# Reading a Binder Against DNA-Binding Protein HU, One Mutation at a Time

The target is DNA-binding protein HU from Pseudomonadota.

Target sequence: MNKGNLIDAIAASTGLSKADAGRAIDATTSAIAGELSGGGSVALVGFGTFSVSHRAARMGRNPATGESIHINASNVPKFKAGKALKEACN

Starting minibinder, the first baseline: SSMEKARKIVLRAVELMEILLEILAERVPDTGDFDEIFAELEEVAKQMAEAKSKKELKALLARFEEITNEFFEIWLKKKKAEEDEDEDHD

Structure prediction before any mutation:
């Protein structure tokens, strides 16, 4: 399946024109892009969650030794497959 | 069958993600940085179509998540660079 086939499937399923289906796809991707750029998230139930995990620099503890360790700040973009996808493979 | 249902679900997820990423890639400068990402997604989809067990599909789903996360790391870097260029111009 490619973008054209997806547009056709959406149009057939919803009664939208192909142009309207294309605009809905573009609006969806714009919303996801905006949330990720701003450090937010988008959850699509049945598919997955797009997010950015930010971990500030901080001191933690090594559970093996009990000593303080420096944990660097990080910004990690993430997609996590939804429950439906993961359960299908169990 | 349970195996074929699982295959269909994860294949659909990869196909949808590929379309999303193609749309997002158009919103940043294209220097060929995503070519390998899309080749890897296509290979994962091919392997999912040929997979013989749910265990194999589960490993491929994890690989799918890794590839997608790599895309977004590159994509966010390009978005931030684009924003820096515009911000300094008065």
């Amino acid at each position: 399946m490619n973008k054209g086939n997806l547009i056709d499937a959406i149009a057939a399923s919803t009664g939208l024109s192909k142009a309207d289906a294309g605009r809905a796809i573009d609006a969806t991707t714009s919303a996801i892009a905006g949330e990720l750029s701003g450090g937010g998230s988008v959850a699509l139930v049945g598919f997955g969650t797009f997010s950015v995990s930010h971990r500030a620099a901080r001191m933690g503890r090594n559970p093996a030794t009990g000593e303080s360790i420096h944990i660097n700040a990080s910004n990690v973009p993430k997609f996590k497959a939804g429950k439906a996808l993961k359960e299908a493979c169990n | 069958s349970s195996m074929e249902k699982a295959r269909k679900i994860v294949l659909r997820a990869v196909e949808l993600m590929e379309i999303l990423l193609e749309i997002l890639a158009e919103r940043v400068p294209d220097t060929g940085d995503f070519d390998e990402i899309f080749a890897e997604l296509e290979e994962v989809a091919k392997q999912m179509a040929e997979a013989k067990s749910k265990k194999e599909l589960k490993a491929l789903l994890a690989r799918f998540e890794e590839i997608t996360n790599e895309f977004f790391e590159i994509w966010l870097k390009k978005k931030k660079a684009e924003e820096d260029e515009d911000e300094d111009h008065d």

Every structure and every effect on binding described here is computed, a call based on how a structure prediction model scored the interface, and none of it is measured.

## 1. Val10Gly + Trp75Met

What happens when two hydrophobic side chains shrink together? Val10, in the binder's first helix, becomes a bare glycine, and Trp75, in its third helix, becomes the slimmer, non-aromatic methionine.

Prediction: the pair is expected to hurt binding. The model can't place the baseline reliably on the target, and the variant fares no better, so there are no contacts to explain the result. Lost hydrophobic bulk may be the reason, but the two mutations come together and neither can be blamed alone. The baseline stays as it is.

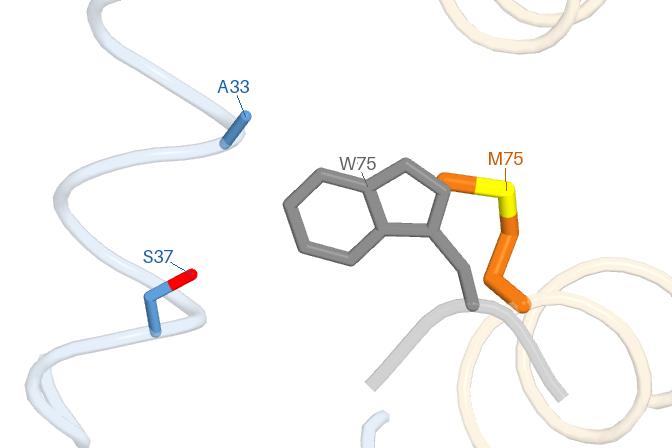
Close-up of Trp75Met, with the old side chain in gray, the new one in orange and the target's Ala33 and Ser37 in blue. In every panel, a dashed line is a polar contact in that particular model; only those that persist from model to model count as bonds in the text.

## 2. Lys54Val

Does a long, positively charged side chain matter at position 54, in the binder's third helix? Valine is short, greasy and uncharged, so this mutation changes size and charge at once.

Prediction: the variant is less likely to bind, by the model. Neither lysine nor valine comes with a dependable placement, so the contacts are silent. One possible reading is that the site prefers a side chain with more reach or polarity than valine offers. The baseline keeps Lys54.

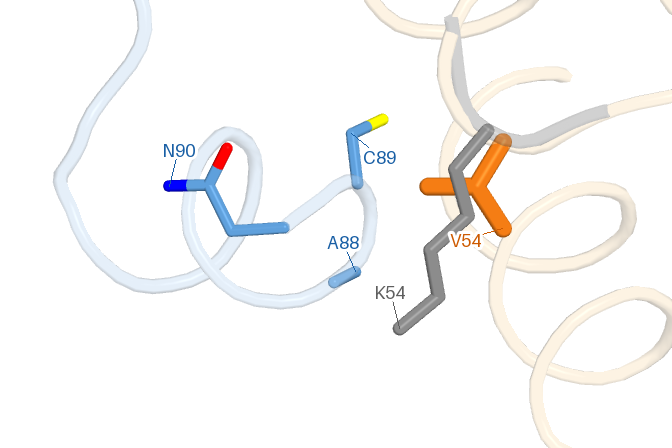
Close-up of Lys54Val, with the target's Ala88, Cys89 and Asn90.

## 3. Met17Ile

Can one hydrophobic residue stand in for another? Met17 sits in the binder's first helix. Isoleucine is just as greasy, but shorter, and branched where methionine is slender and flexible.

Prediction: binding is predicted to be weaker. Hydrophobicity is kept, so shape is the likelier issue, though this is only an inference: the model settles on no trustworthy position for either residue. Met17 remains in the baseline.

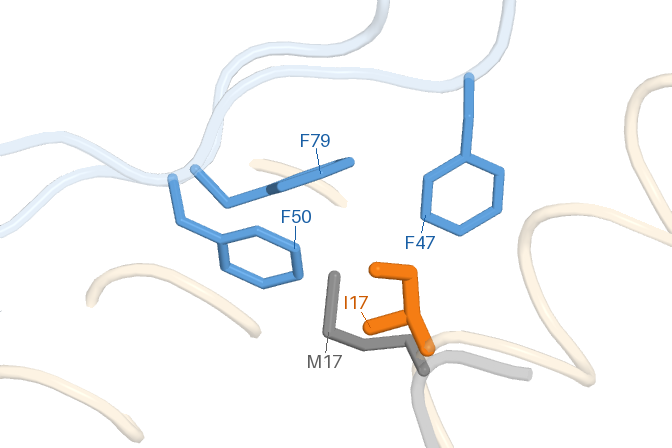
Close-up of Met17Ile, with the target's Phe47, Phe50 and Phe79.

## 4. Lys54Glu

Back to position 54, now with a different question: what if the side chain stays polar but its charge flips? Glutamate replaces the positive charge of lysine with a negative one.

Prediction: this mutation is predicted to be damaging. Again no reliable contacts exist before or after. Since glutamate is polar, polarity alone does not seem to be enough here, and the reversed charge may be what counts against it. The baseline is unchanged.

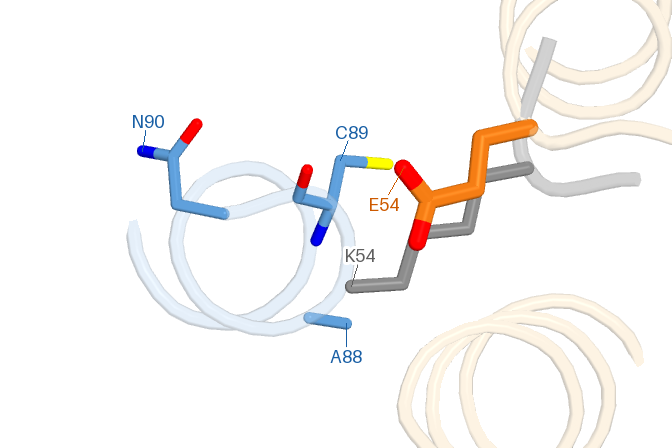
Close-up of Lys54Glu, with the target's Ala88, Cys89 and Asn90.

## 5. Phe72Trp

Is a bigger aromatic ring a better one? Phe72 lies in the binder's third helix, and tryptophan keeps the aromatic character while adding bulk.

Prediction: the swap is expected to hurt. Aromaticity is preserved, so the extra size is a reasonable suspect. It remains a suspicion, because the model gives no firm placement with either ring. Phe72 stays in the baseline.

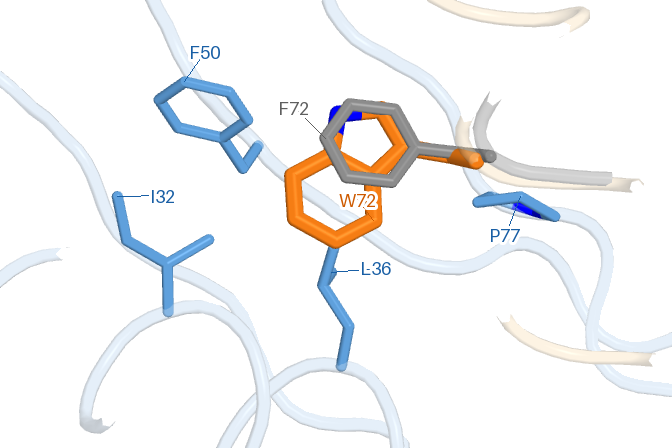
Close-up of Phe72Trp, with the target's Ile32, Leu36, Phe50 and Pro77.

## 6. Met17Arg

Position 17 returns with a sharper change. What if the hydrophobic methionine of the first helix gives way to arginine, which is long like methionine but positively charged?

Prediction: the variant is less likely to bind than the baseline, by the model. No dependable contacts are available on either side of the comparison. The charge is the plainest difference, and it may be unwelcome where methionine is greasy and neutral. The baseline carries on with Met17.

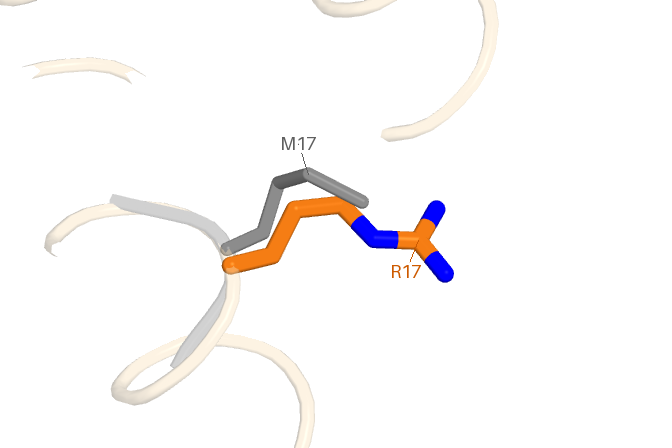
Close-up of Met17Arg, with the old binder laid onto the new pose and no target residue close enough to be drawn.

## 7. Lys58Arg + Glu65Lys

Two charged residues of the third helix change together. Lys58Arg keeps a positive charge, while Glu65Lys turns a negative charge into a positive one. Does the helix tolerate the new balance?

Prediction: predicted binding is weaker. The charge reversal at position 65 is the more drastic change on paper, but the variant does not separate the two mutations, and without a reliable placement the contacts can't break the tie. Neither mutation is carried forward.

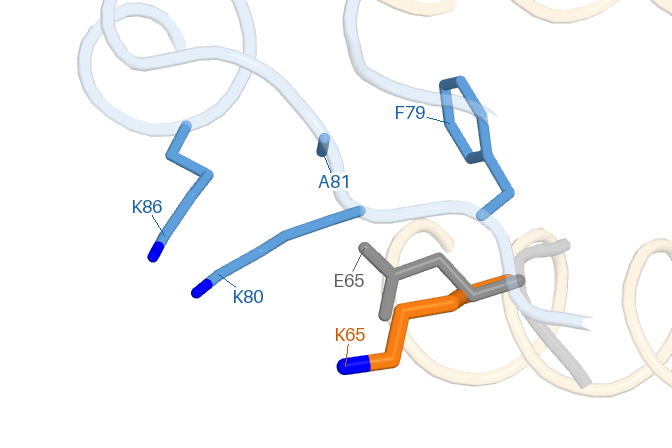
Close-up of Glu65Lys, with the target's Phe79, Lys80, Ala81 and Lys86.

## 8. Ile9Glu

How much does a greasy side chain matter at position 9, in the first helix? Glutamate swaps it for a negative charge, about as large a change in character as a single mutation can make.

Prediction: the mutation is predicted to be tolerated, with binding about the same as the baseline's. The model offers no trustworthy contacts for isoleucine or for glutamate, so why such a large chemical change matters so little is left unexplained. The baseline keeps Ile9.

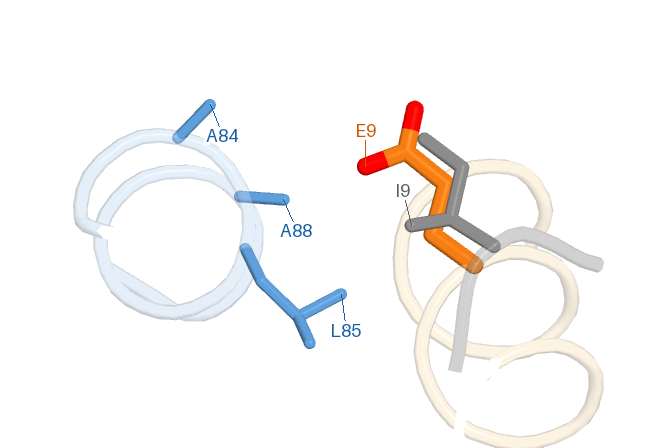
Close-up of Ile9Glu, with the target's Ala84, Leu85 and Ala88.

## 9. Val10Leu

Position 10 was shrunk earlier. What if it grows instead? Leucine is a slightly larger hydrophobic residue than valine, in the same place on the first helix.

Prediction: little change is expected in binding. The structure tells a livelier story: the baseline still has no dependable placement, while in the variant Leu10 rests against the target's Cys89. A new hydrophobic contact, then, does not by itself guarantee a better prediction. Val10 stays.

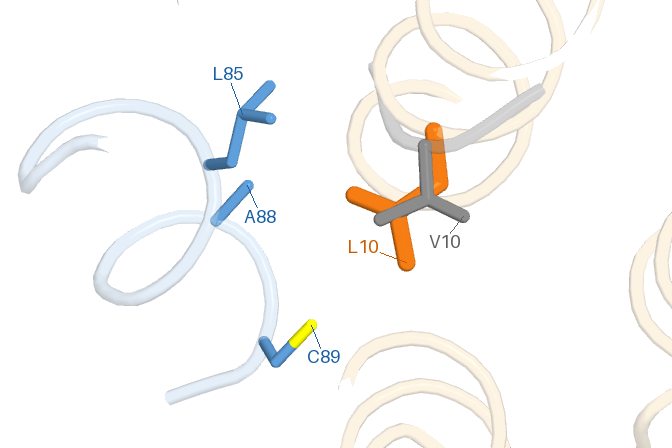
Close-up of Val10Leu, with the target's Leu85, Ala88 and Cys89.

## 10. Ile19Val

Can removing a single carbon matter? Ile19 is in the first helix, and valine is the same kind of branched, greasy side chain, only a little smaller.

Prediction: the mutation is expected to help. The baseline had no reliable placement, but Val19 is modelled against the target's Asn2, Lys3 and Leu6, near the start of its chain. A compact hydrophobic side chain may simply fit better there. This variant becomes the new baseline, so Val19 is carried forward.

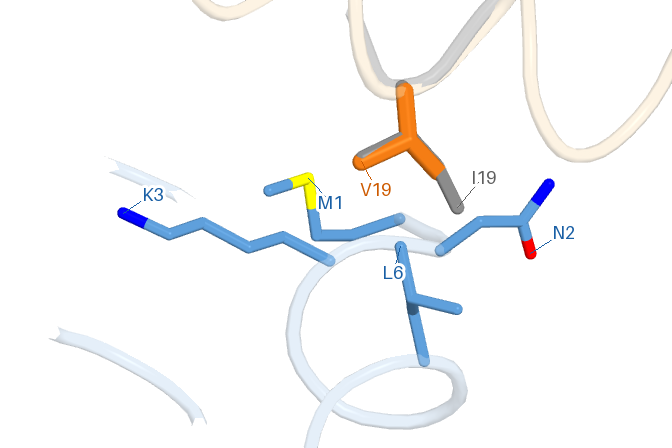
Close-up of Ile19Val, with the target's Met1, Asn2, Lys3 and Leu6.

## 11. Ala6Gly

What does a helix lose when alanine becomes glycine? At position 6, in the first helix, the mutation removes a small methyl group and leaves no side chain at all.

Prediction: the variant is more likely to bind, by the model. Locally this looks odd, since Ala6 touches the target's Ala88 and Gly6 only grazes it. The gains appear in the third helix: Lys54 now meets the target's Asn90, and Leu57 and Leu61 both reach its Cys89, while Leu76 gives up the target's Leu36. Less bulk at position 6 may let the binder settle differently, but that is a guess. Gly6 joins the baseline.

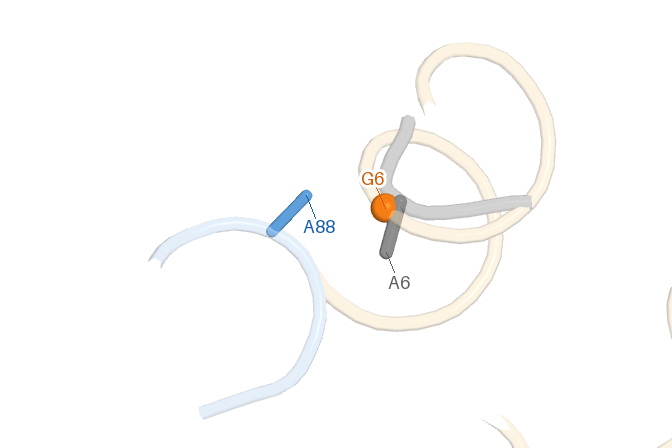
Close-up of Ala6Gly, with the target's Ala88.

## 12. Ile23Asn

Must position 23, further along the first helix, be hydrophobic? Asparagine is smaller than isoleucine and polar, able to form hydrogen bonds that isoleucine's side chain cannot.

Prediction: binding is predicted to stay level with the baseline. Ile23 lies against the target's Lys3 and Thr29. Asn23 stays in touch with both and adds hydrogen bonds to them. The new polar contacts may roughly pay for the lost greasy surface. The baseline retains Ile23.

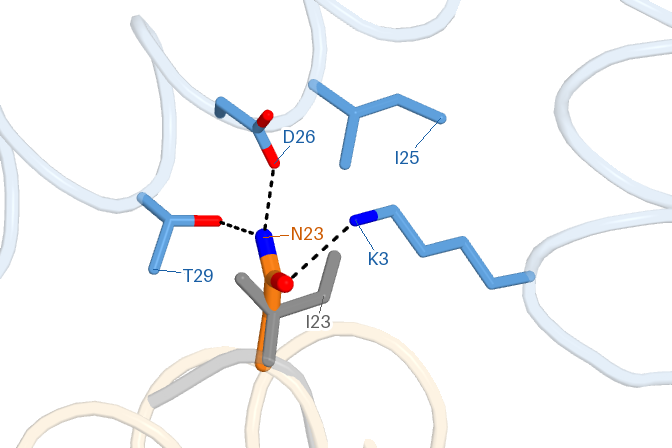
Close-up of Ile23Asn, with the target's Lys3, Ile25, Asp26 and Thr29.

## 13. Val19His

Position 19 now holds valine. Could histidine, a larger and more polar side chain with an aromatic ring, do the same job in the first helix?

Prediction: the mutation is predicted to be severely damaging. In the baseline, Val19 sits against the target's Met1, Asn2, Lys3 and Leu6. With His19, the model no longer finds a placement it can stand behind. Histidine differs in both size and polarity, so this variant can't say which is at fault. Val19 stays.

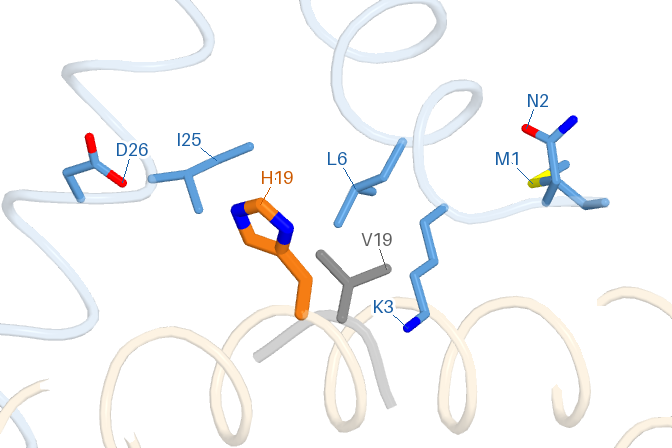
Close-up of Val19His, with the target's Met1, Asn2, Lys3, Leu6, Ile25 and Asp26.

## 14. Val19Phe

To pull size and polarity apart, consider phenylalanine at the same position. It is hydrophobic like valine, but much bulkier and aromatic. Is greasiness enough?

Prediction: predicted binding is far weaker than the baseline's. Val19's contacts with the target's Met1, Asn2, Lys3 and Leu6 give way to a model with no dependable placement. Because phenylalanine is hydrophobic, lost greasiness can't be the explanation, and bulk is the likelier problem. The baseline is unchanged.

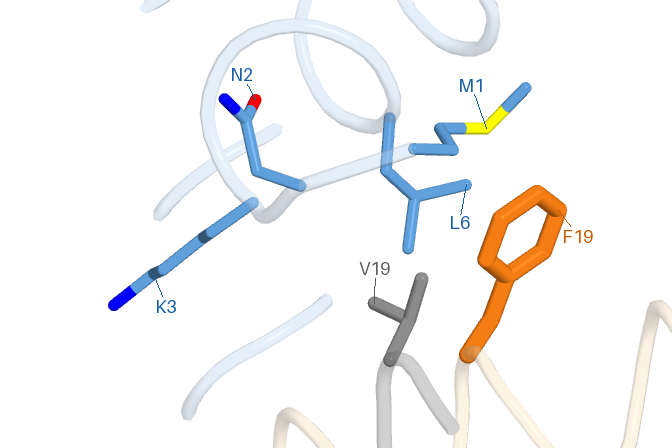
Close-up of Val19Phe, with the target's Met1, Asn2, Lys3 and Leu6.

## 15. Lys54Tyr

Position 54 gets a third test, this time on a newer baseline. Tyrosine has no positive charge, but it is large, aromatic and partly polar. Can it replace lysine in the third helix?

Prediction: the swap is expected to make little difference. Lys54 touches the target's Cys89 and Asn90 and hydrogen-bonds to the backbone of Asn90. Tyr54 gives up that hydrogen bond but still covers both residues, and its broad surface may make up for the loss. A positive charge therefore seems dispensable here. Lys54 remains in the baseline.

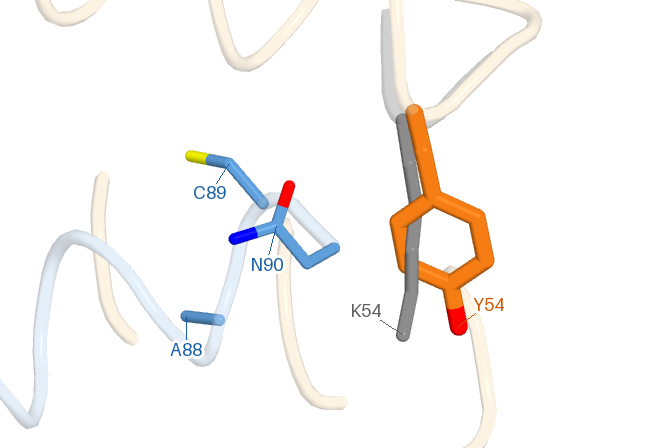
Close-up of Lys54Tyr, with the target's Ala88, Cys89 and Asn90.

## 16. Phe72Leu

Position 72 was enlarged before. What if the aromatic ring goes altogether? Leucine is hydrophobic, smaller and more flexible than phenylalanine.

Prediction: the mutation is predicted to be strongly advantageous. Phe72 meets the target's Leu36, Phe50 and Pro77. Leu72 leaves Leu36 but holds on to Phe50 and Pro77, and adds Lys78 and Phe79. Elsewhere, the binder's Trp75 takes up Leu36 and its Leu16 reaches the target's Phe47. The smaller side chain may let the surrounding residues fit more closely. Leu72 enters the new baseline.

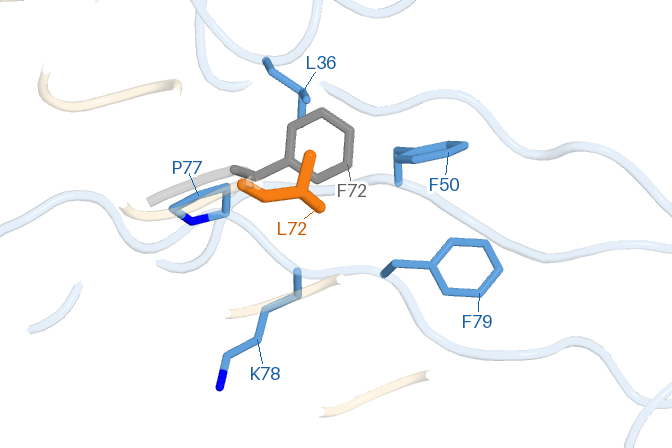
Close-up of Phe72Leu, with the target's Leu36, Phe50, Pro77, Lys78 and Phe79.

## 17. Leu61Ile

Leucine and isoleucine contain the same atoms, differently branched. Does the distinction matter at position 61, in the third helix?

Prediction: the variant is less likely to bind, by the model. Leu61 spans the target's Ala81, Leu85, Lys86 and Cys89, whereas Ile61 keeps only Cys89. Lys58 also lets go of Cys89, and a new contact between the binder's Arg12 and the target's Met1 does not make up the difference. With hydrophobicity equal, side-chain shape is the probable cause. Leu61 stays.

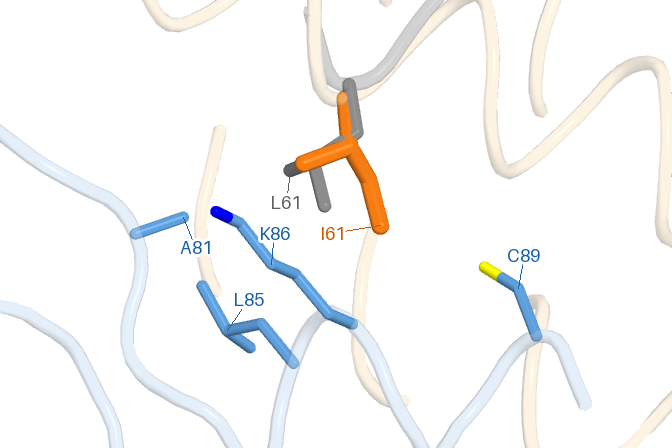
Close-up of Leu61Ile, with the target's Ala81, Leu85, Lys86 and Cys89.

## 18. Arg27Met + Lys79Phe

Two positive charges are exchanged for hydrophobic side chains: Arg27, near the end of the first helix, becomes methionine, and Lys79, in the third, becomes phenylalanine. Is that a good trade?

Prediction: together the mutations are expected to help. Arg27 contacts and hydrogen-bonds to the target's Ser30; Met27 gives that up and rests on Thr29 instead. Lys79 only skims Ser37, while Phe79 lies against both Ala33 and Ser37. Leu20 gains the target's Phe47 as Leu24 loses Ala33. Greater hydrophobic cover may be the benefit, but the two mutations aren't separated. Both are carried forward.

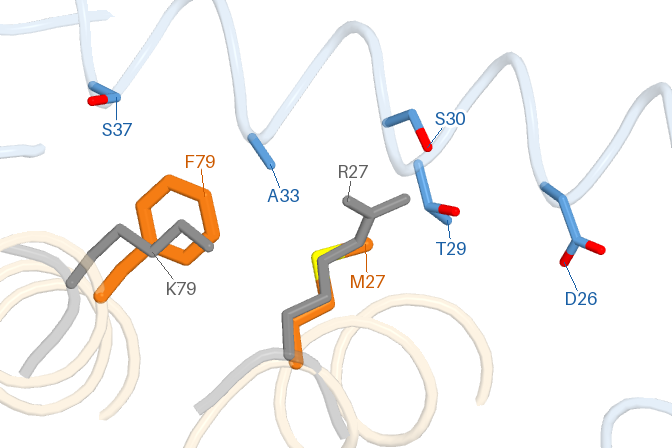
Close-up of Arg27Met and Lys79Phe, with the target's Asp26, Thr29, Ser30, Ala33 and Ser37.

## The final design

This last variant is the best of the series. It combines Ala6Gly, Ile19Val, Arg27Met, Phe72Leu and Lys79Phe, and its predicted binding is far stronger than the starting design's. The model now places it with confidence.

Final sequence: SSMEKGRKIVLRAVELMEVLLEILAEMVPDTGDFDEIFAELEEVAKQMAEAKSKKELKALLARFEEITNEFLEIWLKKFKAEEDEDEDHD

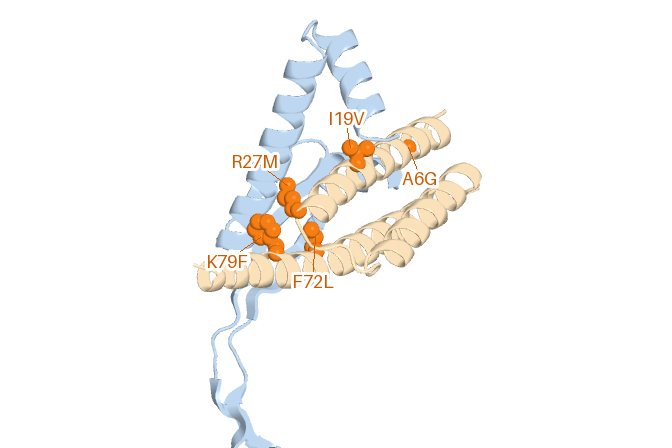
The whole final complex, with the target in pale blue, the binder in pale orange and the side chains that differ from the start shown as orange spheres.

## What this target wants from a binder

The predictions favor two helices, the binder's first and third, that offer mostly hydrophobic side chains of well-chosen size, with a few polar ones among them.

On the first helix, position 19 is the most demanding. It faces the target's Met1, Asn2, Lys3 and Leu6 and favors compact valine; isoleucine is predicted to be weaker, and histidine and phenylalanine much worse. Met17, against Phe47, Phe50 and Phe79, is best left alone, since both isoleucine and arginine are expected to hurt. Position 23, beside Lys3 and Thr29, is more forgiving and accepts isoleucine or asparagine.

On the third helix, position 72 favors leucine against Phe50, Pro77, Lys78 and Phe79, with phenylalanine weaker and tryptophan weaker still. Position 61 favors leucine over isoleucine, to cover Ala81, Leu85, Lys86 and Cys89. Position 54, at Cys89 and Asn90, suits lysine and tolerates tyrosine, while valine and glutamate are predicted to do worse.

Other lessons carry more doubt. Phe79 against Ala33 and Ser37, and Met27 against Thr29, improve the prediction only as a pair. Trp75 covers Ala33 and Leu36, but its replacement was tried only alongside Val10Gly. Glu65 touches Lys80 and Ala81 and hydrogen-bonds to the backbone of Ala81, which makes an acid look sensible there, though its reversal came with Lys58Arg. Asn69, which hydrogen-bonds to the backbone of Phe79, and Glu83, which hydrogen-bonds to Ser37, look useful but were never varied.

What to avoid, then, is bulk at position 19, an oversized ring at position 72, a charge at position 17, and the assumption that one greasy residue is as good as another. Whether the final design truly binds is still an open question, and only an experiment can answer it.